# Substitutions in a minibinder against SufE

The target is the bacterial cysteine desulfuration protein SufE.

Target sequence: MQTLEEKKTELTAKLKQIPNKDERLKFIIEQGKAMPPMADKFKIDQFLVKGCISKAWLFPQLKDGRILFHADSEAMIVKGIIAILLQVYSEATPEEVLQEDGSFLADVGVTEHLSMNRRNGLANVLKMIQAYATAFKAQS

Starting binder sequence: HLSKKEIKELKKLIKKLKKNVKELKKKYKELEKKIKNNPDGDDVEENEELAVEVYPAINVGIIYLWQYKEGIYDIEEIAKLLKYMKKLLNQ

Predicted structure:
């Protein structure tokens, strides 16, 4: 099982090899398409990420001490960004999640594809990921 | 796997979990109103920090309730969540 940091390092290296902005956007959208759609029963208002103009849902499962995150979105680029986040954050311990602030997304140029409103939505996704990890850590 | 005693305990915990989810939803709405109605208030940061903790606790509770209906449960994790929810409700 890879650590969060190992997954982040691998993903960062892959993204940095993408030669231009158009190919990066294509990669982002392809990641969203590869993420399994969420069952409709979980697409409830309680799981919406607040502050996202496009609807995005996010909820966790604690499994064997690691958080499995589930997500979906109506917007292809939003779904792609979340899919990239979950490749790093999902199946990580609460402690690992809390140590990672998500700044690597800007470092690899992912945030360049986002309007200001969508950058605010991304910040709220990150806040929600951190809040779930806090809740699971506090239960220990 | 569960004994009759453990089934009784699980059902008791689920009843408490349903109650606490309801109460935390009310608390979350109250925090949102406080923040919206007095955005420059001295207590805004405290209310925002509490809301950040309350909202995920609600969602974990909903997941555990759904899992219970599907026959998936962990008595210890439900009990731990209830303790955390009680802490949040007392703030």
């Amino acid at each position: 099982m890879q650590t969060l940091e190992e997954k982040k390092t691998e993903l960062t290296a892959k993204l940095k090899q993408i030669p231009n902005k158009d190919e990066r956007l294509k990669f982002i959208i392809e990641q969203g398409k590869a993420m399994p759609p969420m069952a409709d029963k979980f697409k409830i208002d309680q799981f919406l990420v607040k502050g996202c103009i496009s609807k995005a849902w996010l909820f966790p499962q604690l499994k064997d001490g690691r958080i499995l995150f589930h997500a979906d979105s109506e917007a292809m680029i939003v779904k792609g960004i979340i899919a990239i986040l979950l490749q790093v954050y999902s199946e990580a311990t609460p402690e690992e999640v809390l140590q990672e602030d998500g700044s690597f997304l800007a470092d690899v140029g992912v945030t360049e594809h986002l309007s200001m409103n969508r950058r605010n939505g991304l910040a709220n996704v990150l806040k929600m990921i951190q809040a779930y990890a806090t809740a699971f850590k506090a239960q220990s | 796997h569960l004994s009759k005693k453990e089934i009784k305990e699980l059902k008791k915990l689920i009843k408490k979990l349903k109650k606490n989810v309801k109460e935390l939803k009310k608390k979350y709405k109250e925090l949102e109103k406080k923040i919206k109605n007095n955005p420059d208030g001295d207590d805004v940061e405290e209310n925002e920090e509490l809301a950040v903790e309350v909202y995920p606790a609600i969602n974990v509770g909903i997941i555990y309730l759904w899992q219970y209906k599907e026959g998936i449960y962990d008595i210890e994790e439900i009990a731990k969540l209830l303790k955390y929810m009680k802490k949040l409700l007392n703030q």

Every structure described here, and every gain, loss or lack of change, is computed rather than measured.

## The face of binder helix 2

Round 1 introduces I63L in helix 2, and computed binding goes down. In the parent, Ile63 rests against target Phe47 and Phe59, whereas the variant cannot be placed reliably on SufE. Leucine is equally large and hydrophobic, so these aromatic rings may prefer the branching of isoleucine.

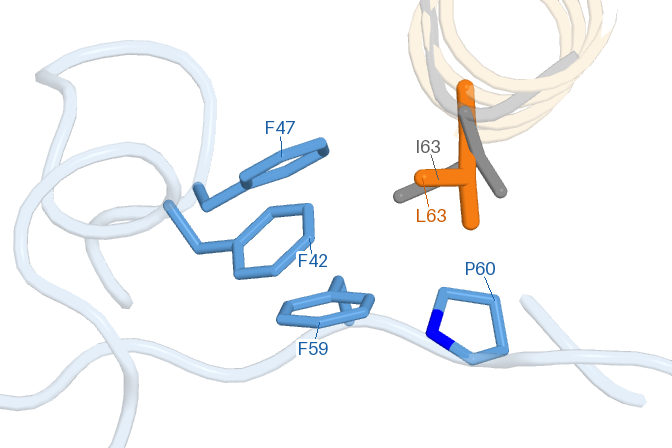
I63L beside target Phe42, Phe47, Phe59 and Pro60, with the old side chain in gray, the new one in orange and target residues in blue. The close-ups each come from a single predicted structure, whose polar contacts are dashed; a bond that most other predictions lack is treated as absent in the text.

In round 2, N59I in the same helix ranks worse than the parent. Binder Asn59 hydrogen-bonds to the backbone and side chain of target Gln46 and to Tyr132, and lies against both residues and Phe47. An isoleucine side chain cannot form these bonds, which probably explains why the variant has no well-defined binding mode.

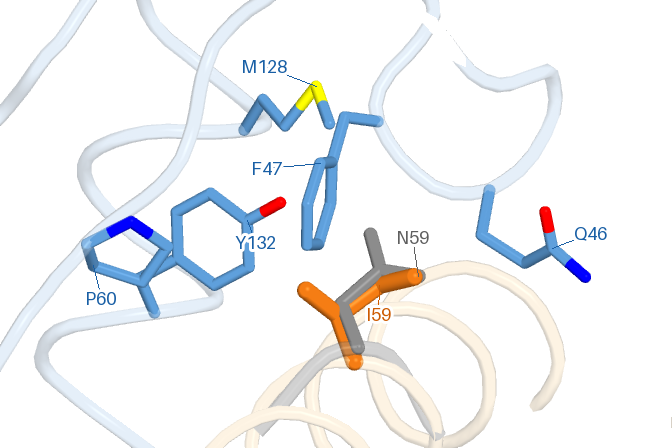
N59I with target Gln46, Phe47, Pro60, Met128 and Tyr132.

Round 3 tests E53L, also in helix 2, and predicted affinity increases greatly. Binder Glu53 has no stable contact with SufE, and the leucine only grazes target Ala131. Elsewhere, binder Tyr55 gains a hydrogen bond to the backbone of target Asp45, binder Ile63 reaches target Pro60, and binder Tyr84 reaches target Thr134, while binder Lys80 leaves target Gln139. Removing a charge beside a nonpolar patch may let the whole binder settle better. This variant becomes the parent.

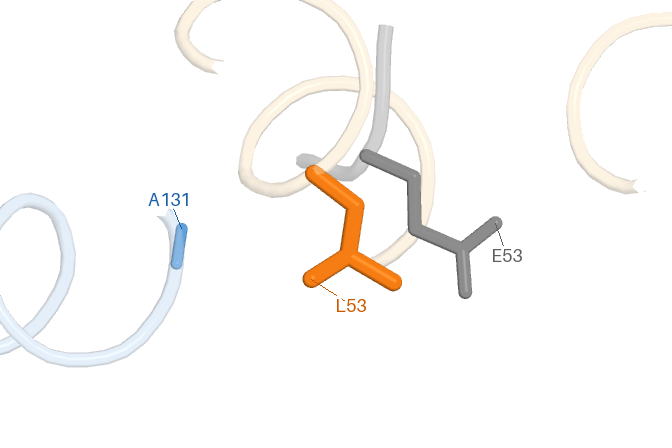
E53L next to target Ala131.

## Contacts along binder helices 2 and 3

L81F, in helix 3, is predicted to be strongly deleterious in round 4. Both leucine and phenylalanine make only marginal contact with target Ala135. Binder Leu53 gains a contact with target Thr134, and binder Ile63 loses target Pro60. The larger ring may shift the binder's own helices, although these small contact changes do not explain so large an effect.

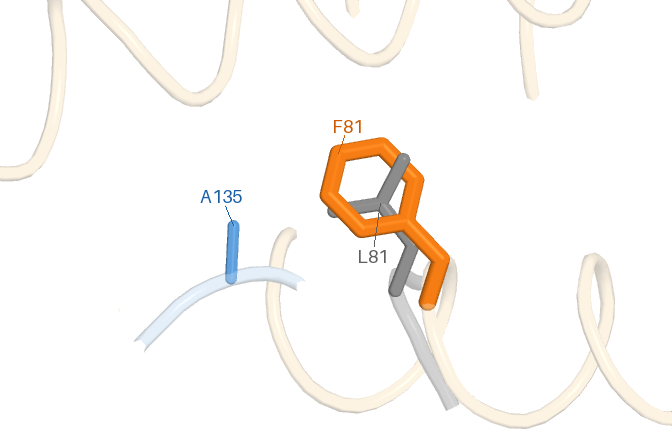
L81F next to target Ala135.

Round 5 makes I62L in helix 2, and the variant ranks far worse. Either side chain lies against target Gln46, so the contacts offer no explanation. As at binder position 63, the two isomers are not interchangeable in the predictions.

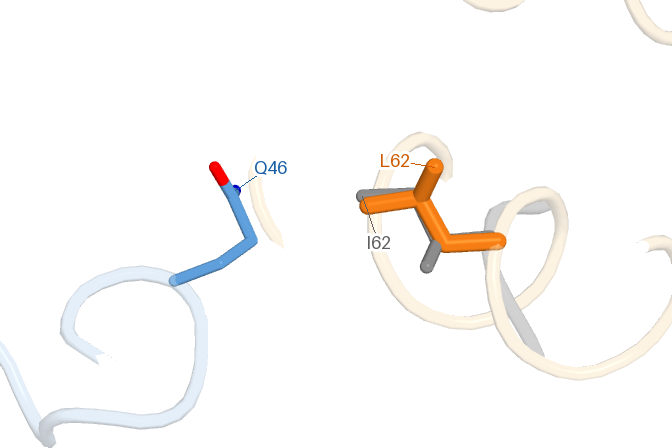
I62L beside target Gln46.

With Y84I in round 6, computed binding goes down sharply. From helix 3, the parent's Tyr84 covers Thr134, Ala135 and Ala138 on a target helix. Such small side chains offer a shallow surface that plausibly suits a broad ring better than a short, branched group. No dependable placement emerges for the variant.

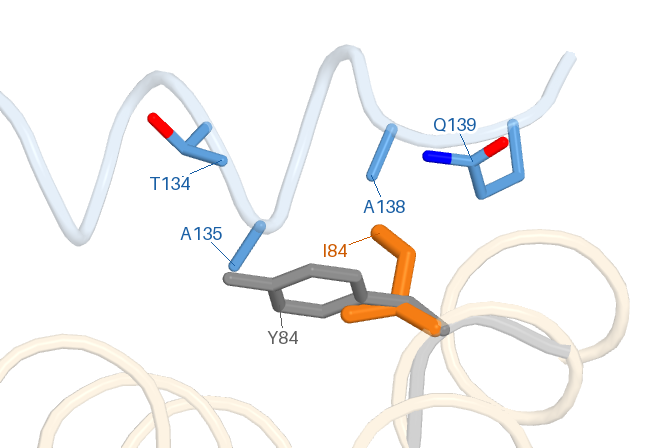
Y84I, superimposed on the parent's pose, with target Thr134, Ala135, Ala138 and Gln139.

Round 7 introduces N59D in helix 2, and predicted affinity decreases greatly. Aspartate keeps the shape of asparagine, but adds a negative charge and lacks the amide hydrogen-bond donor. The variant's position on SufE is uncertain. Together with N59I, this suggests that the site between target Gln46 and Tyr132 calls for a neutral group able to both donate and accept hydrogen bonds.

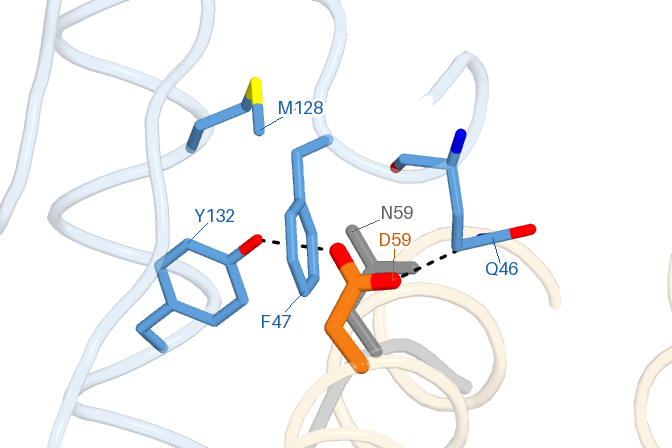
N59D with target Gln46, Phe47, Met128 and Tyr132.

In round 8, Y64M in helix 2 ranks far worse than the parent. Binder Tyr64 sits against target Phe136, and the methionine variant yields no trustworthy model of the complex. A flexible chain may be a poor replacement for a rigid ring against this aromatic partner.

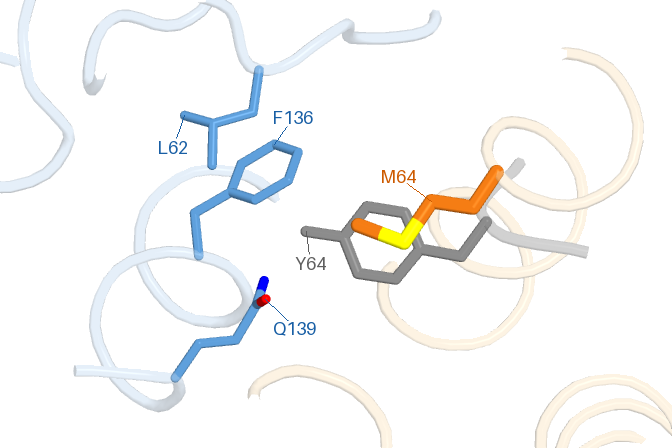
Y64M with target Leu62, Phe136 and Gln139.

Round 9 tests Y55S in helix 2, which is predicted to be highly deleterious. Binder Tyr55 hydrogen-bonds to the backbone of target Asp45 and Gln46 and packs against Gln46, Lys50 and Met128. Serine retains a hydroxyl but is probably too short to reach the same backbone or fill the space, and the variant does not adopt a clear bound arrangement.

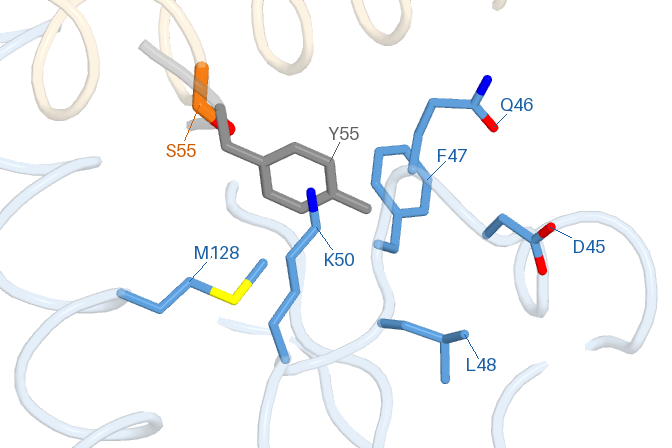
Y55S with target Asp45, Gln46, Phe47, Leu48, Lys50 and Met128.

For Y84F in round 10, computed binding goes down steeply. The ring that covers target Thr134, Ala135 and Ala138 in the parent is still present, yet the variant cannot be positioned with confidence. Ring shape alone therefore cannot account for the preference at this helix 3 position. Both replacements lack the tyrosine hydroxyl, which suggests that it matters, although the parent shows no hydrogen bond from it to SufE.

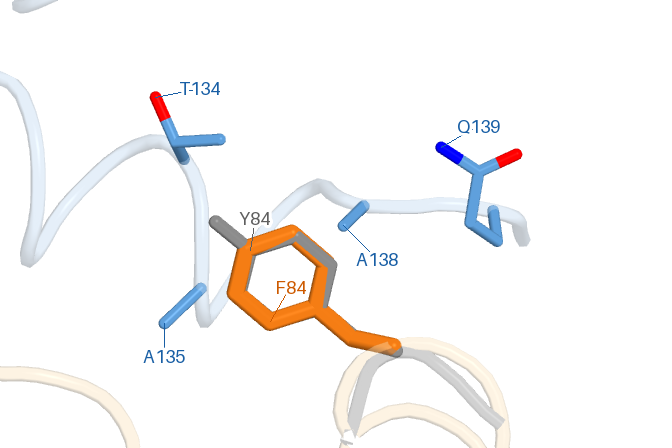
Y84F, superimposed on the parent's pose, with target Thr134, Ala135, Ala138 and Gln139.

## Around target Lys50, Ala131 and Gln139

Round 11 places Y28W in helix 1, and the variant ranks much worse. Tyrosine and tryptophan both lie against target Lys50, whose long, positively charged side chain is a common partner for aromatic rings. The retained contact leaves the result unexplained, though the larger indole may be harder to accommodate.

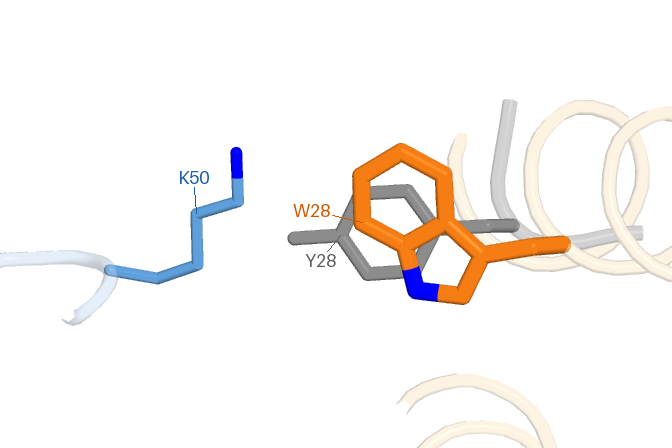
Y28W beside target Lys50.

With K80S in helix 3, the substitution of round 12, predicted affinity decreases sharply. The parent's Lys80 only brushes target Phe136 and Ala138. Serine touches target Gln139 and hydrogen-bonds to its backbone, but binder Tyr64 loses its contact with target Phe136. A bond near the end of the target chain, probably in competition with water, may be worth less than that aromatic packing.

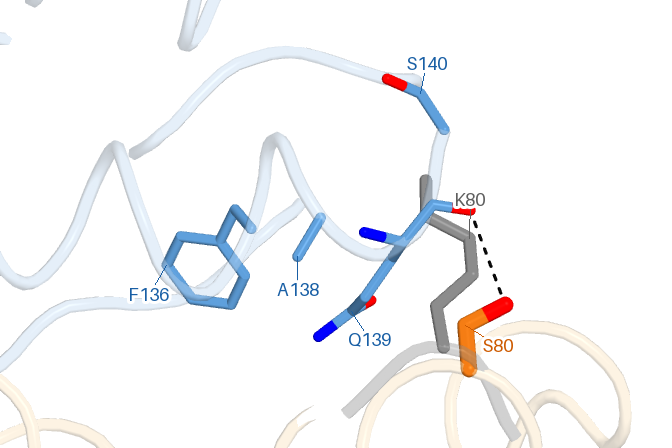
K80S with target Phe136, Ala138, Gln139 and Ser140.

In round 13, Y28Q is predicted to be strongly deleterious. Unlike the tyrosine that rests on target Lys50, glutamine makes no persistent contact with SufE, and binder Ile63 also loses target Pro60. Read alongside Y28W, this suggests that the helix 1 position favors an aromatic ring of moderate size.

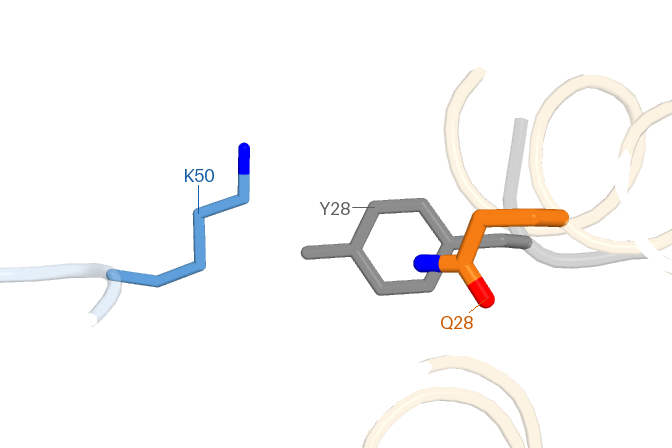
Y28Q beside target Lys50.

Round 14 makes Y55Q in helix 2, and computed binding goes down. Glutamine keeps the hydrogen bond to the backbone of target Gln46, exchanges the one to Asp45 for one to Leu48, and still touches Lys50. Packing against target Gln46 and Met128 disappears, as does the contact between binder Tyr28 and target Lys50. The penalty is smaller than with serine, perhaps because glutamine reproduces the polar reach of tyrosine, though not its ring surface.

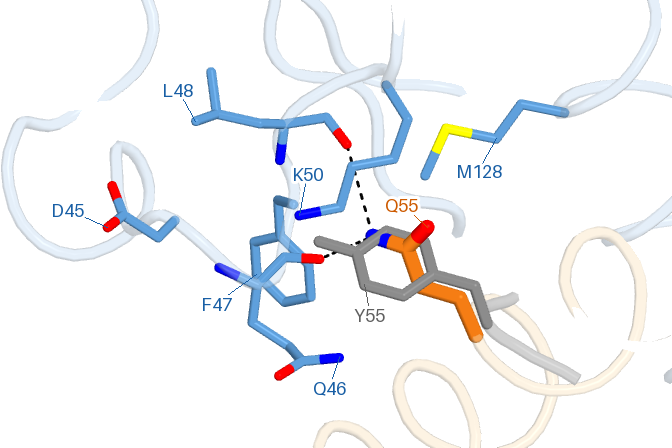
Y55Q with target Asp45, Gln46, Phe47, Leu48, Lys50 and Met128.

In round 15, P56A in helix 2 ranks far better than the parent. Both residues fit against target Ala131 and Tyr132, but proline lacks a backbone amide hydrogen and tends to distort a helix. Alanine may allow a more regular helix, consistent with the new contacts nearby: binder Val52 meets target Lys127, binder Leu53 meets target Thr134, and binder Tyr55 hydrogen-bonds to the backbone of target Leu48. The substitution joins E53L in the new parent.

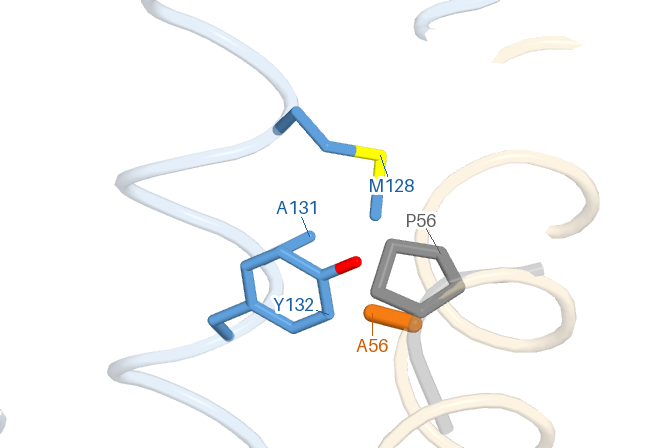
P56A with target Met128, Ala131 and Tyr132.

Round 16 tests Y28F in helix 1, which is predicted to be roughly neutral. Phenylalanine lies against target Lys50 as tyrosine does. The six-membered ring thus appears sufficient here, in contrast to binder position 84. The parent keeps Tyr28.

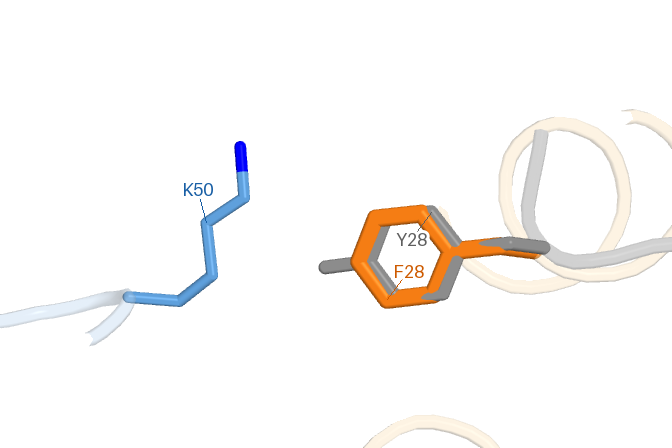
Y28F beside target Lys50.

## The interface as a whole

The best design carries E53L and P56A. It ranks far better than the starting binder, and its interface is predicted with confidence.

Final binder sequence: HLSKKEIKELKKLIKKLKKNVKELKKKYKELEKKIKNNPDGDDVEENEELAVLVYAAINVGIIYLWQYKEGIYDIEEIAKLLKYMKKLLNQ

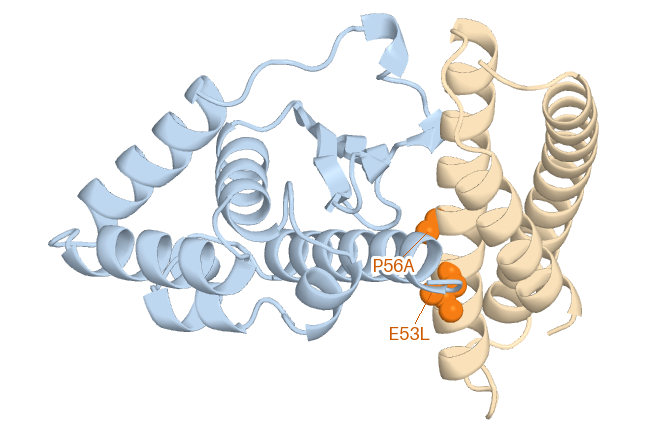
The final complex, with SufE in pale blue, the binder in pale orange and the side chains that differ from the start as orange spheres.

The predictions favor an interface carried mainly by binder helix 2. Its polar anchors are Tyr55, which reaches the target backbone at Gln46 and Leu48, and Asn59, a neutral amide bridging target Gln46 and Tyr132. Facing target Ala131, they favor a nonpolar leucine at binder position 53 and a small, helix-forming alanine at 56. Further along, isoleucine is preferred at 62 against target Gln46, and at 63 against target Phe47 and Phe59.

Aromatic binder residues complete the modelled interface: Tyr64 on target Phe136, Tyr84 across target Thr134, Ala135 and Ala138, and tyrosine or phenylalanine at 28 against target Lys50.

In the binder, the predictions argue against glutamate at 53, proline at 56, removal of the amide at 59, and leucine at 62 or 63. They also disfavor losing the ring at 28, 55 or 64, losing even the hydroxyl at 84, and adding bulk at 28 or 81. Serine at 80 is likewise best avoided, as its new hydrogen bond comes with lost aromatic packing and much weaker computed binding.